Designing a nanobody against cold shock-like protein CspA

The target is the cold shock-like protein CspA from a Rickettsiales endosymbiont of Stachyamoeba lipophora. The site combines a short helix, the loop after it, and a neighboring strand and loop. All structures and binding outcomes here are computational predictions, and none comes from an experiment.

Target sequence: MLQGKIKWFNYNKGYGFVQPDNGDKDVFVHISALEKAGINVNDGDLVSYELSTQKGRTSAVNLKKLD

Starting nanobody: QVQLVESGGGLVQAGGTLKLSCAASGSIFEIFVRAWYRQAPGKQRELVASIYDDGGTEYADSVKGRFTISKDNAENTLYLRMNSLKPEDTAVYYCKANVKIGKRYYPYWGQGTQVTVSS

Structure prediction before any mutation:
């Protein structure tokens, strides 16, 4: 399970990025992942997540907000 | 005072068609209405369809090819056309908005509209 913070998320565009804690490159997150997790996020929120690679594209899934 | 009002639900026989509407109002806030959810009795609320700023759409596998999401930006109204309805589509359908207030986004849900599909 990976940890990071929401670098930014734009609800009009329906996507954003997570900045990983370990210094890896930013990870794409689509609004569907937030909707499936039942969470609402804003810039700077701490999250845990998993990586999912579909058709060569890696994204954050199974997100949870960290307090 | 953001309000989301769903309409267009009702009772329909299997194979039928319904069109849901979600009208969003809120005087001074940026309101982004783009998703329909549904909740059947005893189940968790699930995403049904989303439409994005670039016009792209996404659907739950169970409704692909039968449901069409669309949005009228001038009226800030979200639609869901449901064709070939099945009894398993029976649920309360909700629209969801994200409202930007200052620098933050907040979720808002409508009251829901009942869709009942009889066999």
């Amino acid at each position: 399970m990976l940890q990071g913070k929401i670098k930014w998320f734009n609800y009009n565009k329906g996507y954003g990025f997570v900045q990983p804690d370990n210094g890896d490159k930013d990870v794409f997150v689509h609004i569907s992942a937030l909707e499936k997790a039942g969470i609402n996020v804003n810039d700077g929120d701490l999250v845990s997540y998993e990586l999912s690679t579909q058709k060569g594209r890696t994204s954050a899934v199974n997100l949870k907000k960290l307090d | 005072q953001v309000q989301l009002v769903e309409s267009g639900g009702g009772l329909v026989q299997a194979g039928g068609t319904l069109k849901l509407s979600c009208a969003a109002s809120g005087s001074i806030f940026e309101i982004f209405v783009r998703a329909w959810y549904r909740q059947a009795p005893g189940k968790q609320r699930e995403l049904v369809a989303s439409i994005y700023d670039d016009g792209g759409t996404e659907y739950a596998d169970s409704v692909k090819g039968r449901f069409t999401i669309s949005k009228d930006n001038a009226e800030n109204t979200l639609y869901l056309r449901m064709n070939s309805l099945k009894p398993e589509d029976t649920a309360v359908y909700y629209c969801k908005a994200n409202v930007k207030i200052g620098k933050r986004y907040y979720p808002y849900w409508g009251q829901g509209t009942q869709v009942t599909v009889s066999s």

Residues are numbered sequentially along each chain, not by an antibody scheme. At the start, the binder's CDR1 loop meets target Y11 and N12, CDR2 lies against target I31 and E35, and CDR3 reaches target N40 and N42. All mutations are in the binder, and each variant is compared with the parent sequence, the best design so far.

1. What happens with D to R at position 53 and P to E at position 107? Predicted binding is greatly reduced. In the parent sequence, binder D53 in CDR2 rests on target N12, and binder P107 in CDR3 on target N40. The variant cannot be placed reliably on the target, so its contacts offer no explanation.

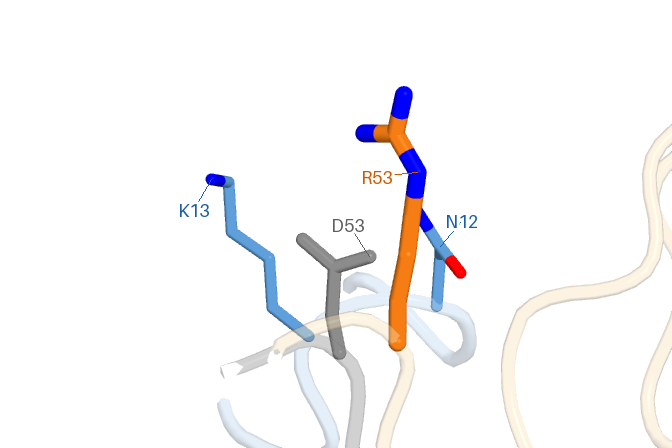
D to R at position 53 is overlaid on the parent pose, with the old side chain gray, the new one orange, and target N12 and K13 blue. In every panel, a dashed line is a polar contact in that particular model; the text goes by what most predictions agree on, which may be fewer bonds.

2. What about F to Y at position 32 with P to M at position 107? Predicted binding is greatly improved, and this variant becomes the parent sequence. The CDR1 ring now touches target Y11 as well as N12, while the longer, flexible methionine reaches target I39 as well as N40. Framework Y37 gains a hydrogen bond to the target E35 backbone, though binder S50 loses its bond to that residue. Broader packing probably helps, but neither mutation can be credited alone.

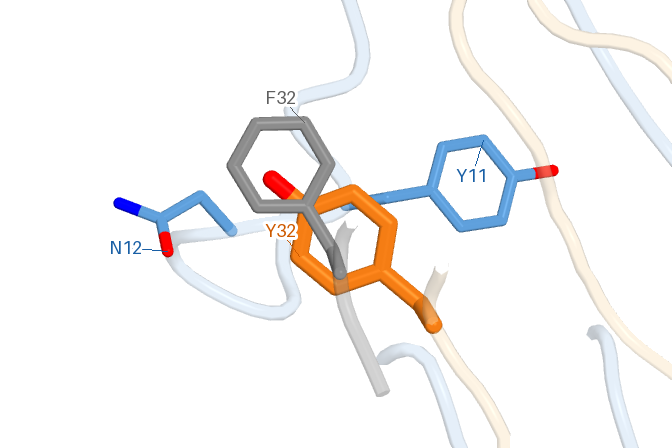
F to Y at position 32 is shown beside target Y11 and N12.

3. How do Y to E at position 32 and Y to F at position 52 fare? They reduce predicted binding. In CDR2, phenylalanine keeps the tyrosine's contacts with target H30, I31 and S32. The glutamate only grazes target Y11 and N12, which suggests that the missing CDR1 ring is the cost.

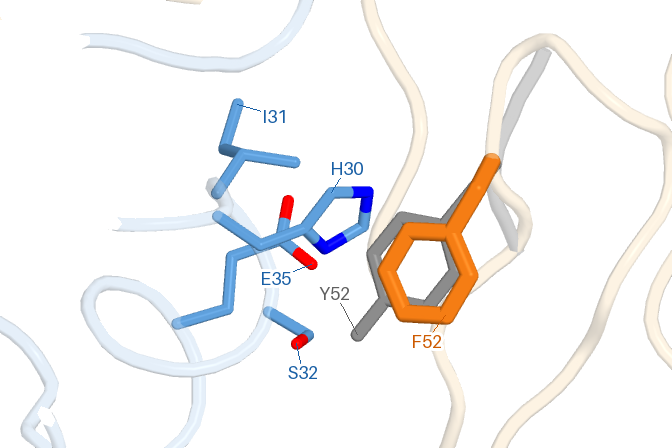
Y to F at position 52 appears with target H30, I31, S32 and E35.

4. What if Y to F at position 52 comes with E to L at position 58? Predicted binding is improved, and both mutations are carried forward. Leucine settles against target S32, which the glutamate hardly reached, and binder F52 lies on target I31 and E35. Binder S50 regains its hydrogen bond to target E35, while binder R34 and Y37 each lose one. A less polar CDR2 face may suit this helix, as may removing a negative charge near target E35.

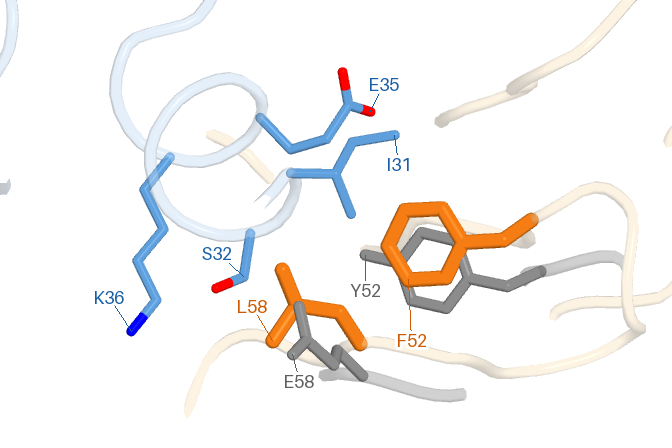
Y to F at position 52 and E to L at position 58 are shown near target I31, S32, E35 and K36, with the old binder overlaid on the new pose.

5. What follows from F to D at position 29 and M to V at position 107? Predicted binding is reduced. Binder position 29 has no lasting target contact in either form. The methionine spans target G38, I39 and N40, whereas valine reaches only N40, so it is probably too short to cover this loop.

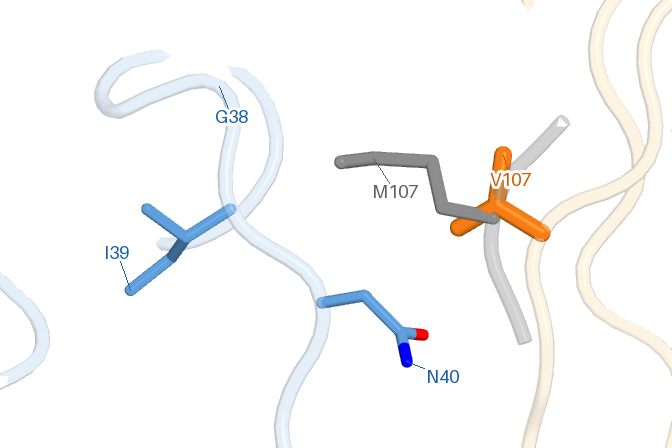
M to V at position 107 is drawn with target G38, I39 and N40.

6. How does the binder respond to Y to I at position 32 and V to I at position 33? Its predicted binding is sharply reduced. Binder I32 still touches target Y11 and N12, but position 33 loses its packing against target E35. A branched side chain may be a poor substitute for a flat ring, and position 33 may have little spare room.

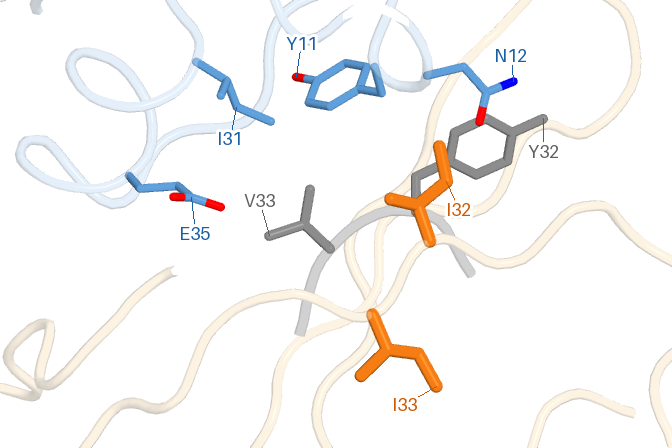
Y to I at position 32 and V to I at position 33 appear with target Y11, N12, I31 and E35.

7. What do S to A at position 50 and R to Q at position 104 do? Together they reduce predicted binding. Alanine lacks the hydroxyl through which the CDR2 serine bonds to target E35. The CDR3 glutamine keeps the arginine's contact with target N42 and adds a hydrogen bond there, apparently too little to compensate.

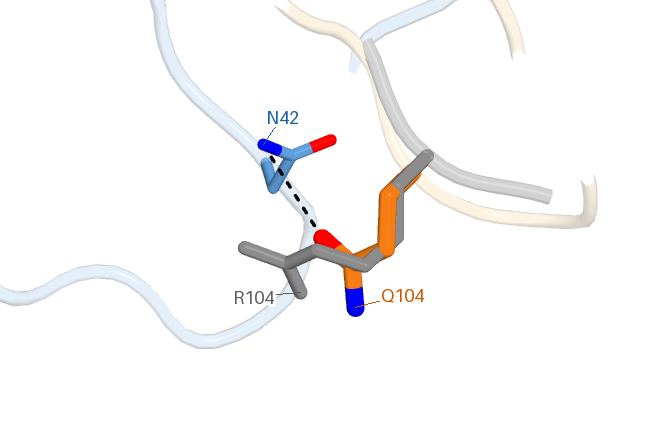
R to Q at position 104 is shown beside target N42.

8. What comes of Y to Q at position 32 and Y to Q at position 106? The result is reduced predicted binding. Binder Q32 stays on target Y11 but loses N12, while position 106 only brushes target N40 either way. Losing the broad CDR1 ring is the likelier cause.

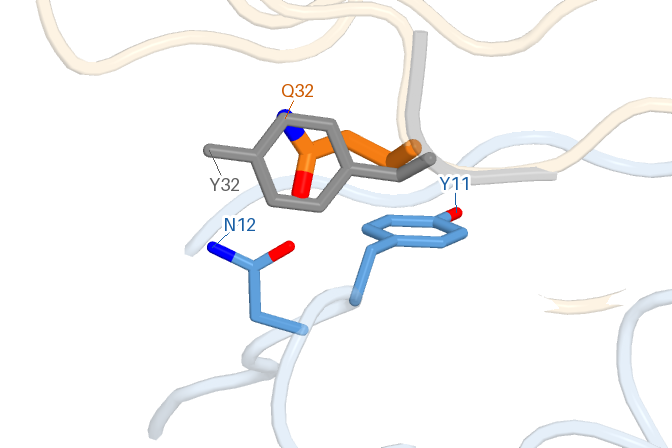
Y to Q at position 32 is drawn with target Y11 and N12.

9. How about K to R at position 96 and K to Q at position 103, both in CDR3? Predicted binding is greatly reduced. Arginine keeps the salt bridge to target E35, and binder position 103 remains at the fringe of target N42. Binder M107 loses target I39, perhaps because the bulkier arginine shifts the fit, but the contacts do not explain so large a drop.

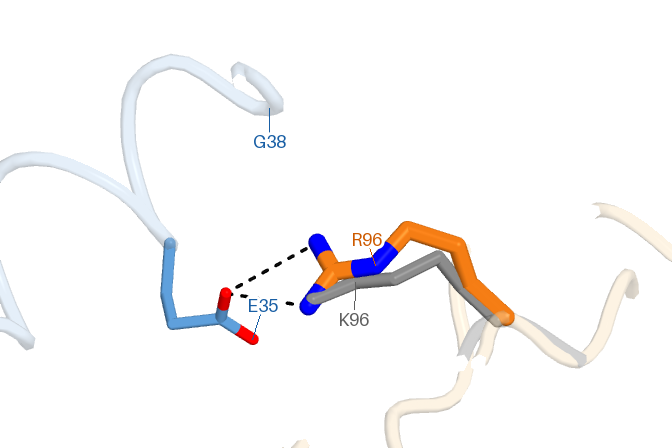
K to R at position 96 appears near target E35 and G38.

10. What is the effect of L to E at position 58 and Y to S at position 105? They strongly reduce predicted binding. The glutamate gives up leucine's packing on target S32. The CDR3 serine keeps the backbone hydrogen bonds to target N40 and N42 and still touches Y11, but no longer packs against N42. Both losses of surface may contribute.

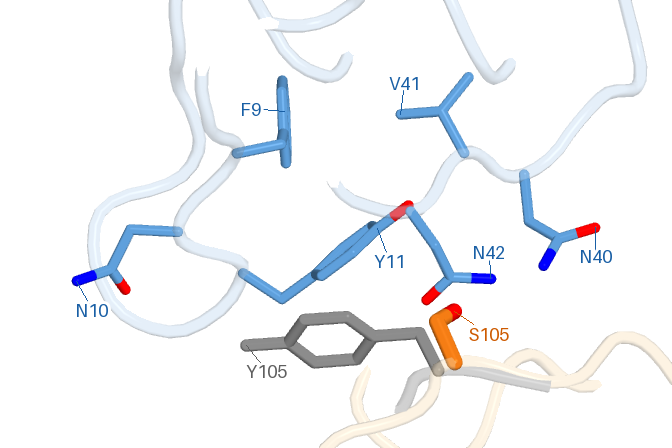
Y to S at position 105 is shown among target residues including Y11, N40 and N42.

11. Where do Y to I at position 32 and M to P at position 107 lead? Predicted binding is much reduced. Isoleucine retains contact with target Y11 and N12, but proline leaves target G38 and I39, keeping only N40. Framework Y37 and L47 also lose contacts, as they do with valine at 107, so methionine may help seat the neighboring framework.

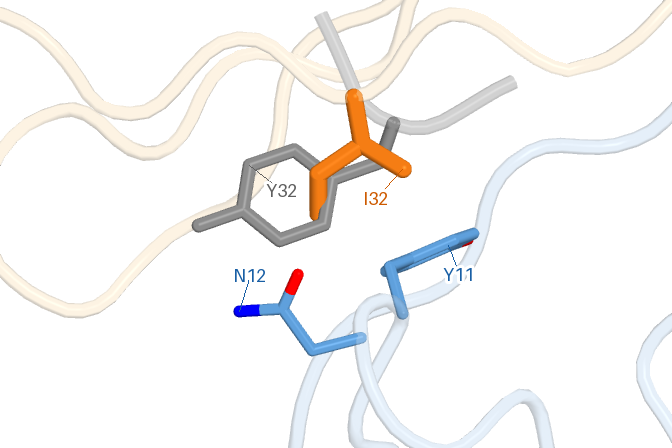
Y to I at position 32 is drawn beside target Y11 and N12.

12. What happens with Y to W at position 32 and K to Y at position 96? Predicted binding is greatly reduced, and no dependable binding arrangement emerges. Tyrosine cannot replace lysine's salt bridge to target E35, and tryptophan may be too large beside target Y11 and N12. Either could be responsible.

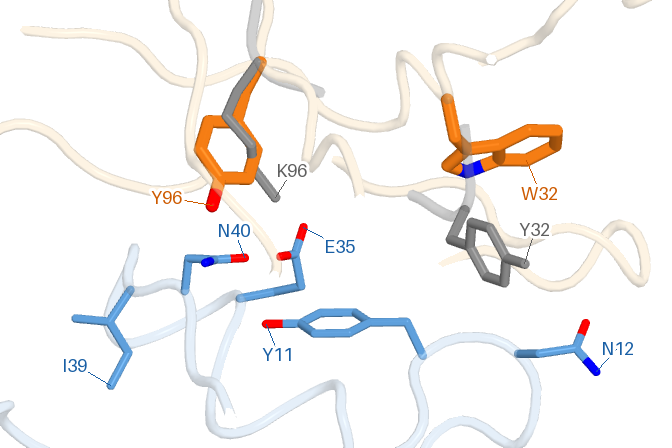
Y to W at position 32 and K to Y at position 96 are overlaid on the parent pose near target Y11, N12, E35, I39 and N40.

13. How do S to G at position 50 and Y to P at position 105 fare? Predicted binding is sharply reduced, with the binder's placement left uncertain. Glycine removes the hydroxyl that bonds to target E35. Proline has no backbone NH and restricts the chain, so it may disrupt the backbone pairing with target N40 and N42.

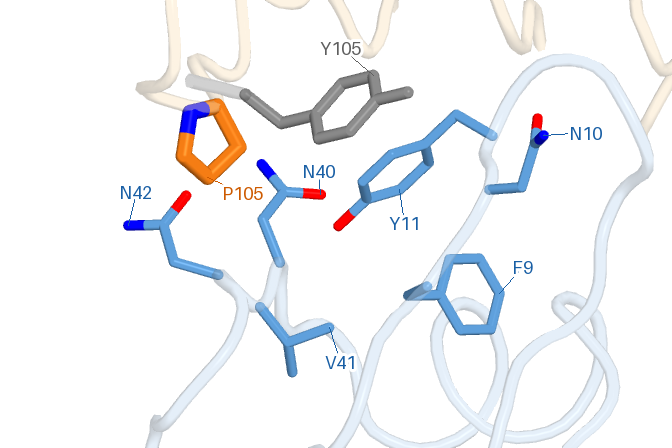
Y to P at position 105 appears among target residues including Y11, N40 and N42.

14. What about D to R at position 53 with D to N at position 54? Predicted binding is improved, making this the parent sequence. The contacts do not show why: binder position 53 only skims target N12 before and after, and 54 has no lasting partner. Making CDR2 less negative may help. The same arginine appears in variant 1, which casts suspicion on the glutamate at 107 there, although the parent differs.

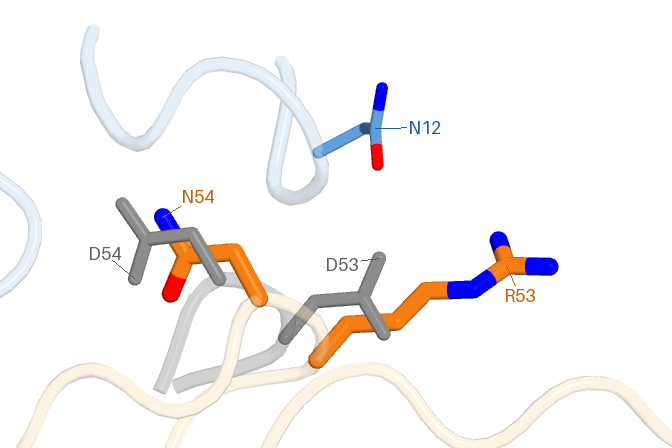
D to R at position 53 and D to N at position 54 are shown with target N12.

15. What do F to D at position 29 and R to M at position 34 do? Predicted binding is essentially unchanged, and the parent sequence stays. Neither CDR1 position holds a persistent contact before or after. Binder R34 touches target Y11 and I31 in the starting design, but no longer does so steadily in this parent.

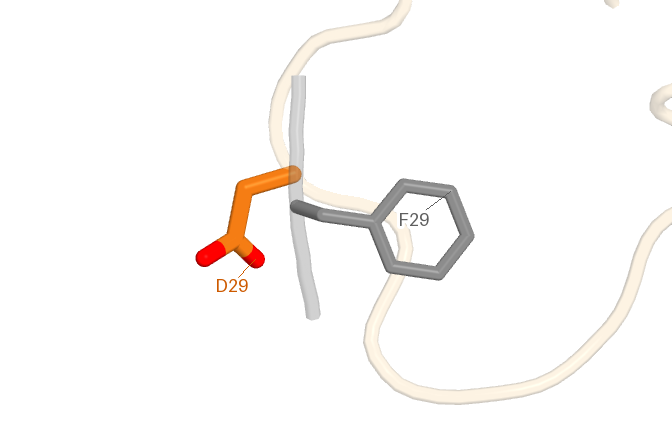
F to D at position 29 is shown with no target residue close enough to draw.

16. What if F to D at position 29 is paired with I to L at position 101? This leaves predicted binding about the same, and neither mutation is kept. Old and new side chains alike lack a regular partner on the target, which probably explains the tolerance.

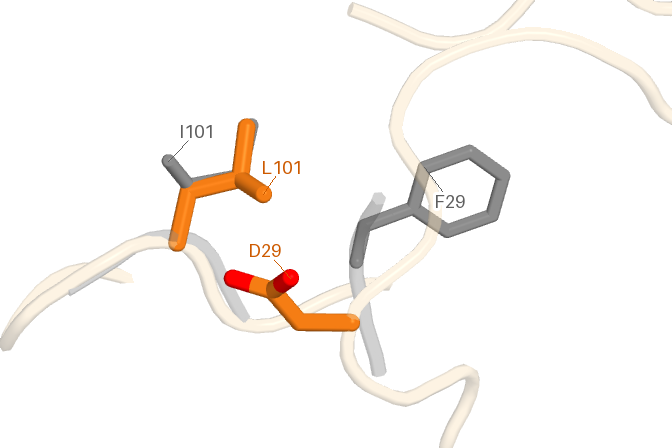
F to D at position 29 and I to L at position 101 appear with no target residue nearby.

17. What follows from S to K at position 50 and R to N at position 53? Predicted binding is greatly reduced, and the modelled complex is unreliable. In the parent sequence, binder R53 scarcely meets target N12, whereas binder S50 sits directly against target E35. Lysine complements that glutamate in charge but is probably too long for the space.

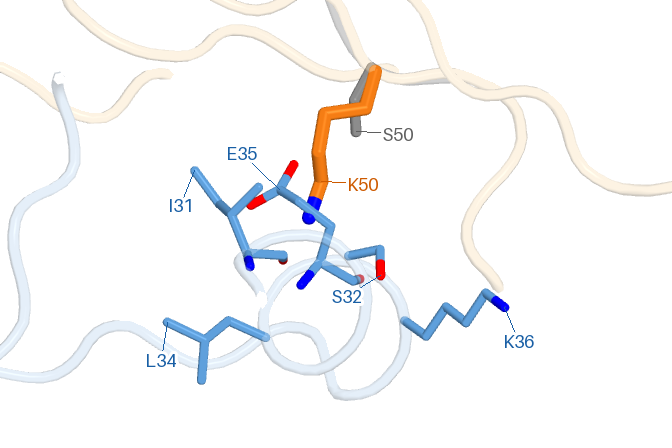
S to K at position 50 is overlaid on the parent pose near target I31, S32, L34, E35 and K36.

18. How does S to K at position 50 fare with Y to I at position 105? The pair strongly reduces predicted binding and yields no trustworthy placement. The lysine shared with the previous variant is a suspect. Isoleucine could also disturb the tyrosine's packing on target Y11 and its backbone bonds to target N40 and N42.

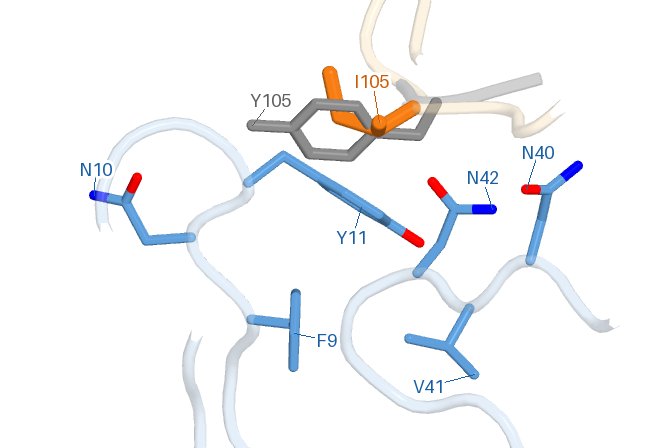
Y to I at position 105 is drawn among target residues including Y11, N40 and N42.

19. What comes of V to N at position 33 and L to H at position 58? Predicted binding is greatly reduced. Asparagine trades valine's packing on target E35 for a hydrogen bond and touches target I31. Histidine loses target S32, and binder S50 no longer packs on target E35. The new bond may not repay the lost packing and the cost of burying a polar group.

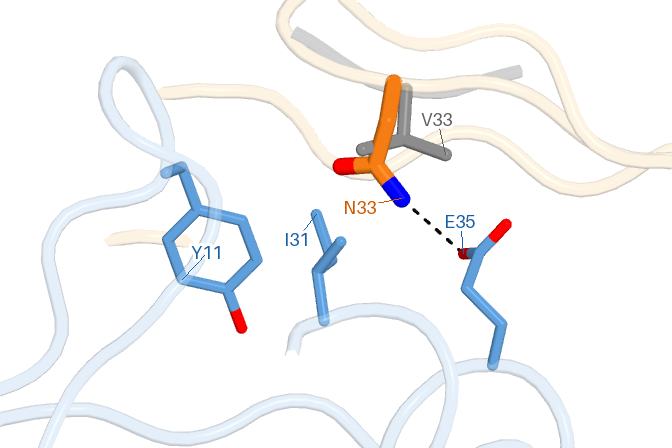
V to N at position 33 is shown with target Y11, I31 and E35.

The best design is variant 14, with predicted binding greatly improved over the start. It carries F to Y at position 32, Y to F at 52, D to R at 53, D to N at 54, E to L at 58 and P to M at 107.

Final sequence: QVQLVESGGGLVQAGGTLKLSCAASGSIFEIYVRAWYRQAPGKQRELVASIFRNGGTLYADSVKGRFTISKDNAENTLYLRMNSLKPEDTAVYYCKANVKIGKRYYMYWGQGTQVTVSS

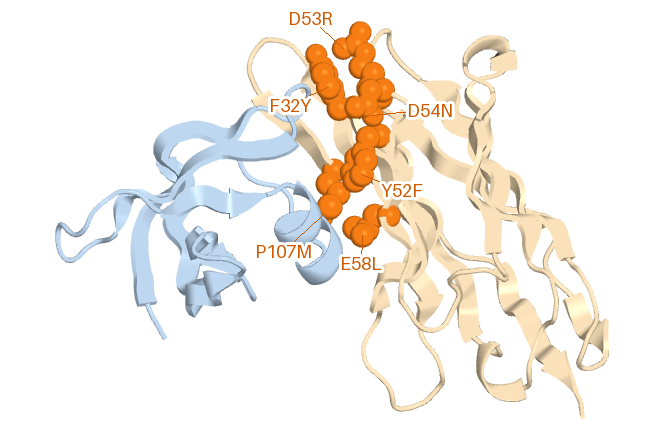
The final complex shows the target in pale blue and the binder in pale orange, with side chains that differ from the start as orange spheres.

The predictions favor a binder that surrounds target E35, with a small hydroxyl at position 50, lysine at 96, valine at 33, and framework Y37 and L47 alongside. Nonpolar F52 and L58 in the binder cover target I31 and S32 on the same helix. For the target's loops, they favor tyrosine at binder position 32 against Y11 and N12, and a long, flexible methionine at 107 across G38 to N40. Binder N98, R104 and Y105 complete this patch, with Y105 bonding through its backbone to target N40 and N42. A less acidic pair at binder positions 53 and 54 is also preferred.

Because the mutations come in pairs, these preferences are inferences. The predictions argue against shortening binder position 107, replacing the tyrosines at 32 and 105, making 58 polar, or altering S50 and K96, even when the replacement looks conservative or offers a complementary charge.